Biochemist: The target is a bacterial AMP-binding enzyme C-terminal domain-containing protein: MSVVDRKKDMIKTGGENVASREVEEALYRLPQVSEVAVIGLPHPRWIEAVTAVIVAKPGTPPSEAQVLAHCAQHLAPFKCPKAVVFVEALPKNPSGKLLKRSLRTQFEGLYNVH

The starting design is a 71-residue minibinder: GPLSRREQRRIVYEAIRRSKSPRIRREAREMAERDLFLGVAYLIANAAQAGLPPRLVRRLERVLRILRAEQ

Structure prediction before any mutation:
């Protein structure tokens, strides 16, 4: 056990702090969600934007609107994702641990203006 | 071209007024007043229960895309 126990995975967005776990727990309540990772990604206006990366269960996946509406019913607006991304799998190390750094790198440009 | 903020609000509040569910009208209005993007997402997600015509739902989907890009 490290001397410094795990700090919460926090997203700083627009002067607020959002615990990624709180958003993930809300999203796991959706029955169509298999896995979720909530990360902060660079955003030109908000410093970081709350972003949901979702692996849907086989069958009919939820729409982005359904995910956002679900979050809005359970979370304060500033905690809700600015975007929802659907992926086939989440990156993991050999021990099965989710690699959020890999997701941040993969999607770092999501909020770039083009 | 992209819809102005005034036009975006007009579409959203038209959809609220046309919802056949008093609960959805109230909840969508409250949510849209706090955050228009989330209000639009709520209306789209509940469009069938609200009885919204498909043309209006497509306009809401366009508004959602614009609002996401502007956030």
């Amino acid at each position: 056990m490290s001397v410094v126990d795990r700090k919460k995975d926090m997203i700083k967005t627009g002067g607020e702090n959002v615990a990624s776990r709180e958003v993930e727990e809300a999203l796991y309540r959706l029955p169509q969600v298999s896995e979720v990772a909530v990360i902060g990604l660079p955003h030109p206006r908000w410093i970081e934007a709350v972003t949901a990366v979702i692996v849907a269960k086989p069958g009919t996946p939820p729409s982005e609107a359904q995910v956002l509406a679900h979050c809005a019913q359970h979370l304060a607006p500033f905690k809700c994702p600015k975007a929802v991304v659907f992926v086939e799998a989440l990156p993991k190390n050999p021990s099965g641990k989710l690699l959020k750094r890999s997701l941040r790198t993969q999607f770092e440009g999501l909020y770039n203006v083009h | 071209g992209p819809l102005s903020r005034r036009e975006q609000r007009r579409i959203v509040y038209e959809a609220i007024r046309r919802s056949k569910s008093p609960r959805i009208r109230r909840e969508a209005r409250e949510m849209a007043e706090r955050d228009l993007f989330l209000g639009v997402a709520y209306l789209i997600a509940n469009a069938a229960q609200a009885g919204l015509p498909p043309r209006l739902v497509r306009r809401l989907e366009r508004v959602l895309r614009i609002l996401r890009a502007e956030q």

How does it sit?

Structural biologist: The structures and outcomes here are computed predictions, so real binding may differ. The binder's third helix lays Phe37, Leu38, Ala41, Tyr42, Ile44 and Ala45 against a mostly helical target surface between Ala65 and Cys80. Binder Met31, Arg68 and Gln71 add contacts around it.

Biochemist: Binder Ala41 rests against target Leu68. Is binding diminished in the A41S candidate?

Structural biologist: Yes, predicted binding falls sharply. No reliable pose emerges, perhaps because a hydroxyl suits this hydrophobic contact poorly.

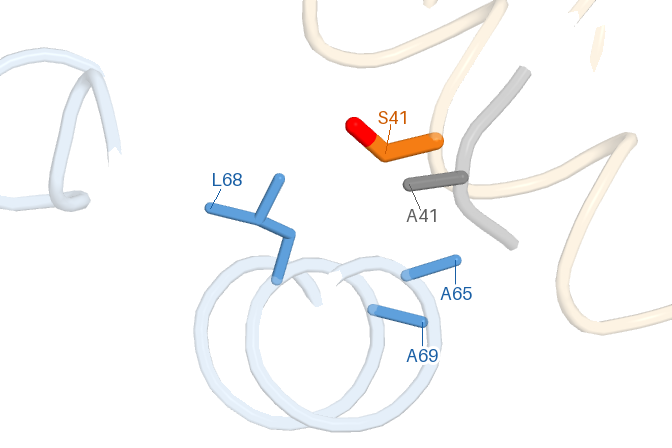
A41S near target Ala65, Leu68 and Ala69, with the old side chain gray, the new one orange and target residues blue. Dashes in these pictures mark polar contacts in a single prediction; the discussion ignores those that don't recur across predictions.

Biochemist: Binder Phe37 also touches target Leu68. How does F37V alter recognition?

Structural biologist: Modelled recognition is far worse, with no convincing placement. Valine probably lacks the ring's reach.

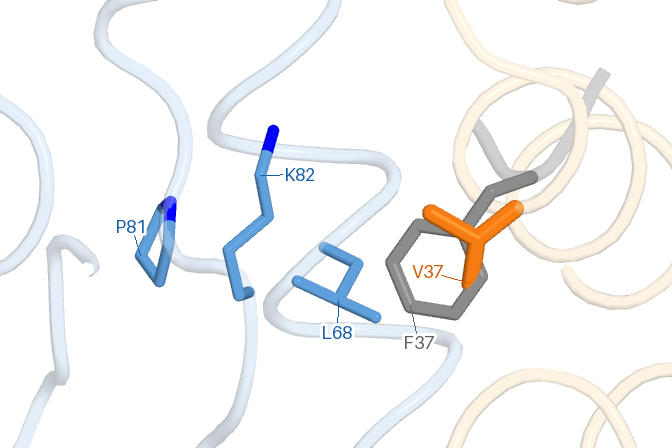
F37V with target Leu68, Pro81 and Lys82.

Biochemist: Glu30, in the binder's second helix, makes no consistent target contact. Would you keep E30R or drop it?

Structural biologist: Keep it; predicted binding improves, making this the baseline. Arg30 only grazes target Ala72, while binder Met31 gains contact with target Gln73. These small changes don't clearly explain the benefit.

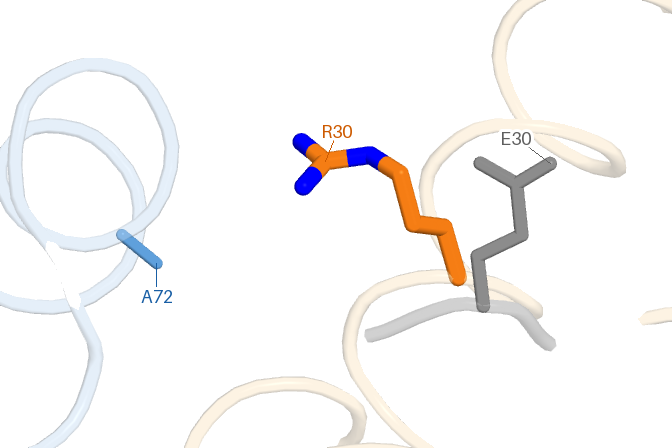
E30R with target Ala72.

Biochemist: Binder Leu38 nestles among target Ala72, Pro77 and Cys80. Does L38S diminish binding?

Structural biologist: Yes, severely in the prediction, which finds no dependable pose. Small, polar serine presumably cannot reproduce leucine's fit in that nonpolar patch.

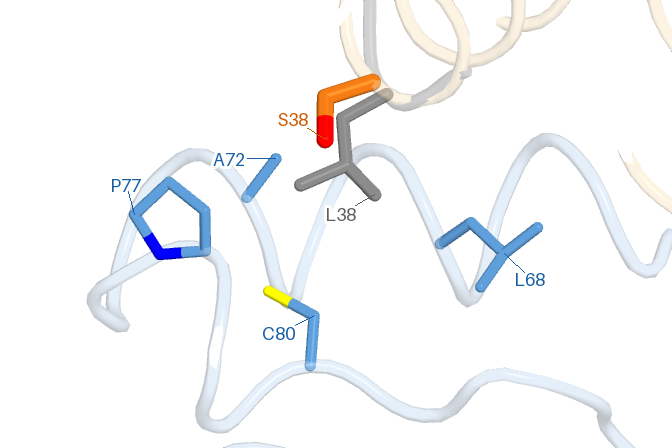
L38S laid onto the earlier design's pose, with target Leu68, Ala72, Pro77 and Cys80.

Biochemist: Arg68, in the binder's fourth helix, forms a salt bridge with target Glu64. What does R68F do to recognition?

Structural biologist: It is expected to worsen greatly, and the binder's placement becomes uncertain. Losing the charge pairing is a likely cause.

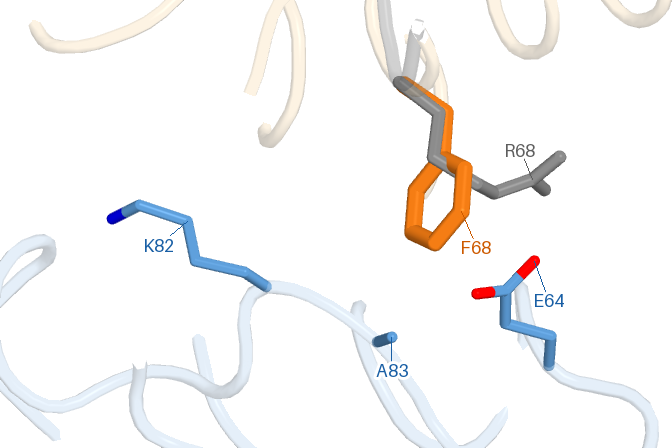
R68F laid onto the earlier design's pose, with target Glu64, Lys82 and Ala83.

Biochemist: Met31, in the binder's second helix, touches target Ala72 and Gln73. Keep M31F or drop it?

Structural biologist: Drop it; computed binding suffers badly. There is no trustworthy pose, possibly because the rigid ring is too bulky here.

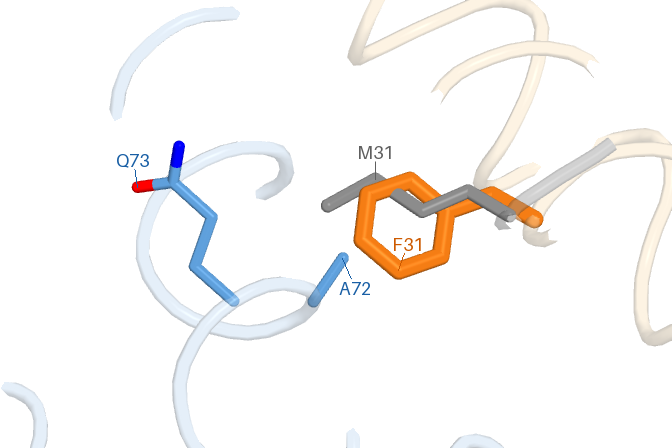
M31F with target Ala72 and Gln73.

Biochemist: Back to binder Ala41, against target Leu68. Is binding diminished with A41L?

Structural biologist: Yes, the predicted loss is large, with no settled arrangement. Taken with serine, this suggests a tight spot that accepts neither polarity nor bulk.

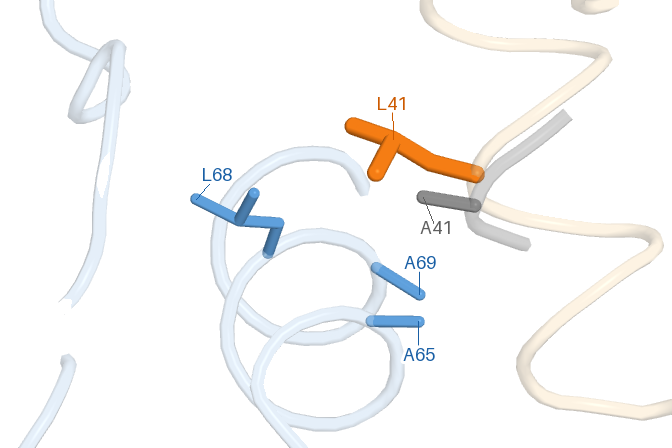
A41L with target Ala65, Leu68 and Ala69.

Biochemist: How does recognition respond to F37T, replacing the binder's ring on target Leu68?

Structural biologist: Predicted recognition worsens drastically, without a reliable pose. Threonine is short like valine and also polar, so it probably cannot cover that leucine.

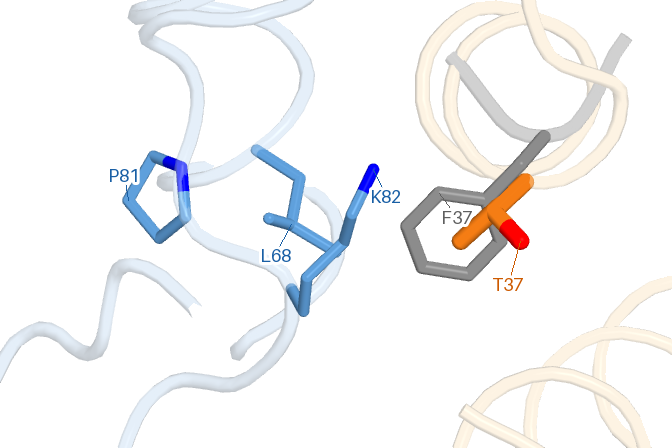
F37T with target Leu68, Pro81 and Lys82.

Biochemist: Binder Ala45 sits against target Gln66. Would you keep A45S?

Structural biologist: No; modelled binding is much poorer, and the docking is uncertain. The hydroxyl may be costly to bury, or serine may weaken the helix.

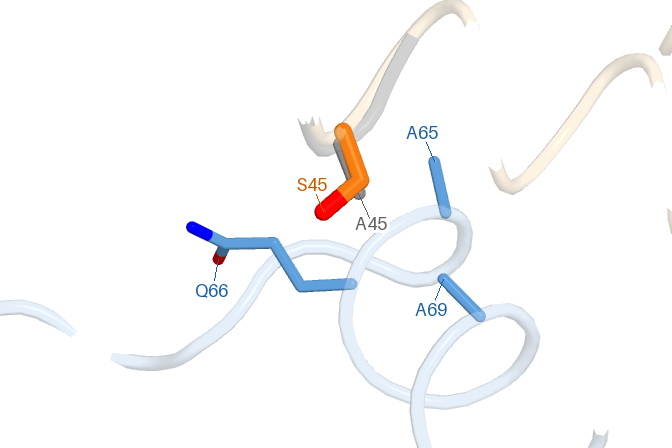
A45S with target Ala65, Gln66 and Ala69.

Biochemist: In the baseline, Arg34 of the binder's second helix leans on target Pro77. Does R34F weaken binding?

Structural biologist: Yes, a steep decline is predicted, with no credible placement. Arginine's flexible stem may cover the proline while its charge stays solvated, which phenylalanine cannot imitate.

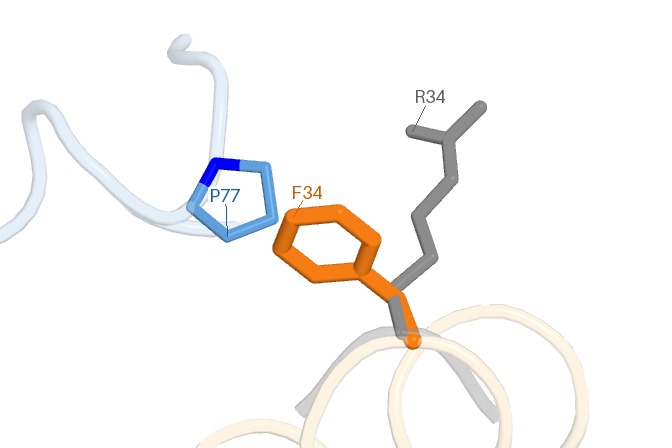
R34F laid onto the earlier design's pose, with target Pro77.

Biochemist: The binder's terminal Gln71 hydrogen-bonds through its backbone to target His43. It also touches target Lys82 and bonds to that residue's backbone. How does Q71M alter recognition?

Structural biologist: Computed recognition is essentially unchanged, so the baseline stays. Met71 retains the His43 bond and Lys82 packing. Binder Arg68 now bonds to the Lys82 backbone instead, perhaps compensating.

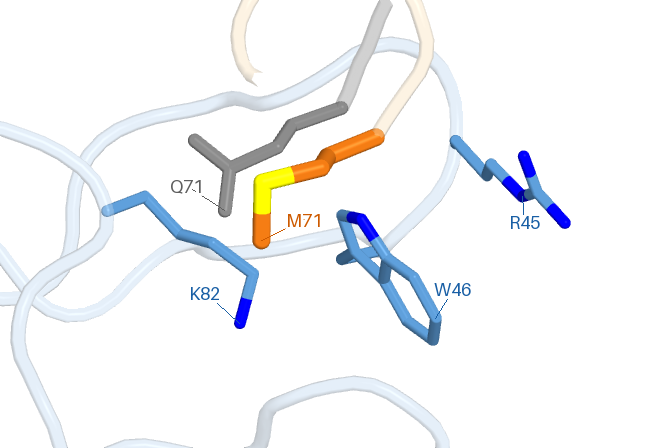
Q71M with target Arg45, Trp46 and Lys82.

Biochemist: Gln8, in the binder's first helix, has no stable target contact. Keep or drop Q8R?

Structural biologist: Either way; predicted binding hardly shifts. Arginine makes no lasting contact either, which probably explains it. The baseline retains Gln8.

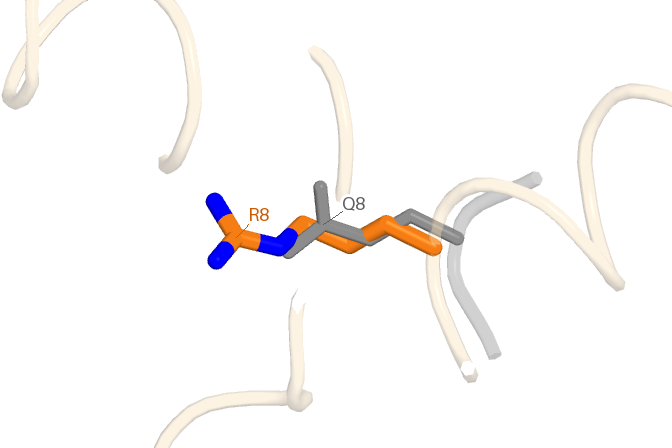
Q8R, with no target residue close enough to draw.

Biochemist: Leu64, in the binder's fourth helix, also lacks a consistent contact. Is binding diminished in the L64F candidate?

Structural biologist: No; it is predicted to be enhanced, and this becomes the baseline. Phe64 meets target Glu64, Ala65 and Leu68. Binder Ala41 gains packing against target Ala65, and binder Arg68 against target Glu64. The larger ring seems to span a gap that leucine leaves open.

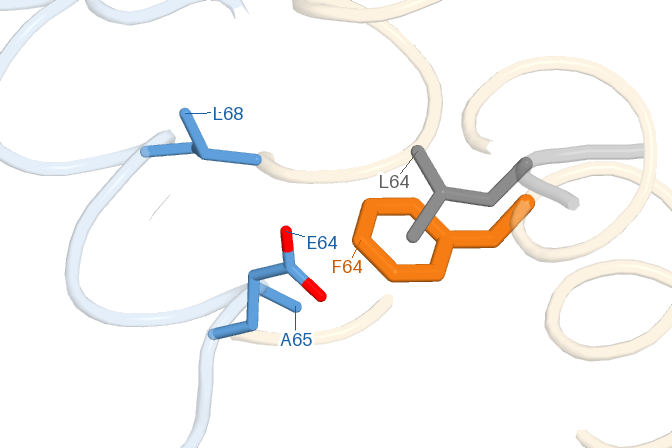
L64F with target Glu64, Ala65 and Leu68.

Biochemist: Binder Met31 lies against target Ala72 and Gln73. How does M31I affect recognition?

Structural biologist: Modelled recognition improves, so the substitution joins the baseline. Ile31 touches only Ala72, so the contacts alone don't explain it. A compact hydrophobic group may settle more readily than flexible methionine or bulky phenylalanine.

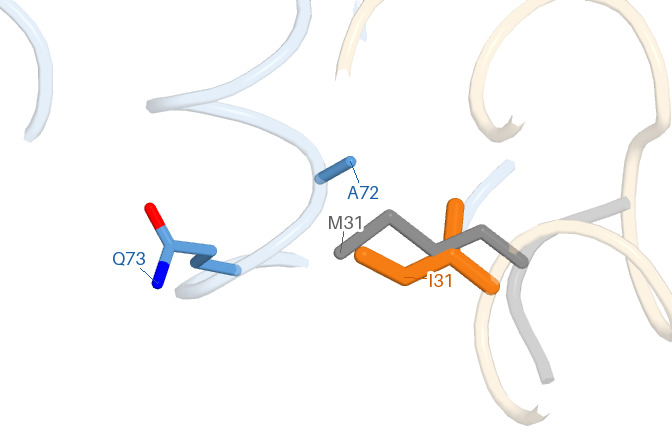
M31I with target Ala72 and Gln73.

Biochemist: Would you keep F37W, enlarging the binder's ring on target Leu68?

Structural biologist: Either way; expected binding is about the same, and Phe37 stays. Trp37 holds Leu68 and adds target Lys82, while binder Phe64 loses target Ala65, so the changes may cancel.

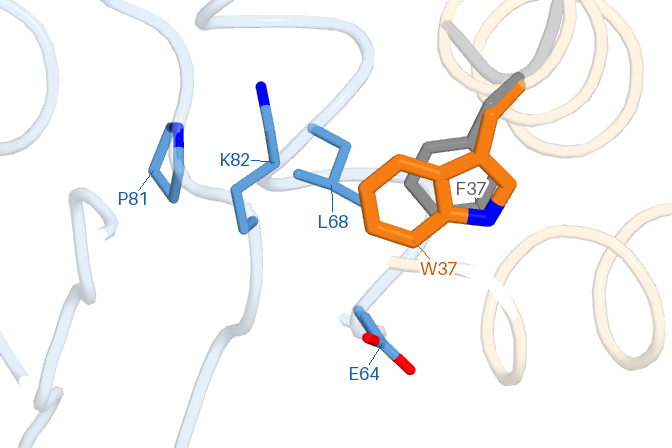
F37W with target Glu64, Leu68, Pro81 and Lys82.

Biochemist: Binder Leu38 now contacts target Leu68, Ala72, Pro77 and Cys80. Does L38I diminish binding?

Structural biologist: Yes, predicted binding is far weaker, so leucine stays. Ile38 keeps Leu68 and Cys80 but loses Ala72 and Pro77. Branching nearer the backbone apparently spoils the fit despite similar hydrophobicity.

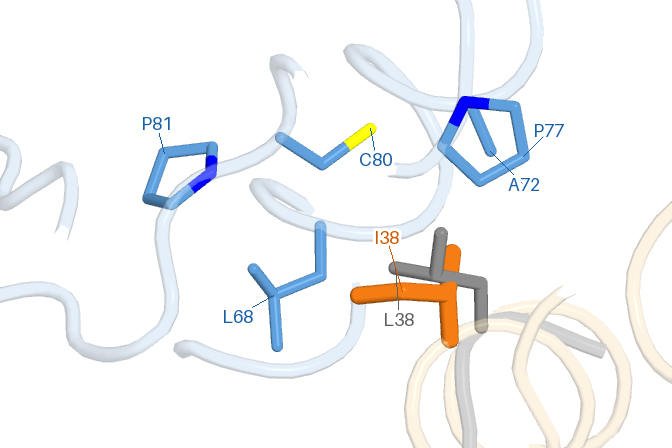
L38I with target Leu68, Ala72, Pro77, Cys80 and Pro81.

Biochemist: Which candidate is best overall?

Structural biologist: E30R+M31I+L64F, which has a confidently modelled interface and is predicted to bind far better than the start: GPLSRREQRRIVYEAIRRSKSPRIRREARRIAERDLFLGVAYLIANAAQAGLPPRLVRRLERVFRILRAEQ

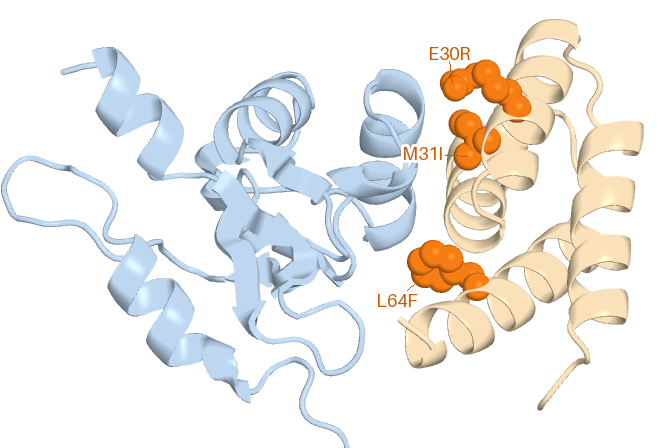
The final complex, with the target pale blue, the binder pale orange and the E30R+M31I+L64F side chains as orange spheres.

Biochemist: What does this target want from a binder?

Structural biologist: The predictions favor closely fitted hydrophobic packing around target Leu68 and Ala72. On the binder, that means a large aromatic at 37, leucine at 38, alanine at 41 and 45, isoleucine at 31 and phenylalanine at 64. Binder Tyr42 and Ile44 also make contact, though no substitution tests them.

Around that core, they favor binder arginines: Arg68 pairing with target Glu64, Arg34 on target Pro77, and Arg30 for less obvious reasons. Binder positions 8 and 71 tolerate the substitutions tried. The predictions argue against serine at binder positions 38, 41 or 45, short side chains at 37, isoleucine at 38, bulk at 41, and phenylalanine at 31, 34 or 68.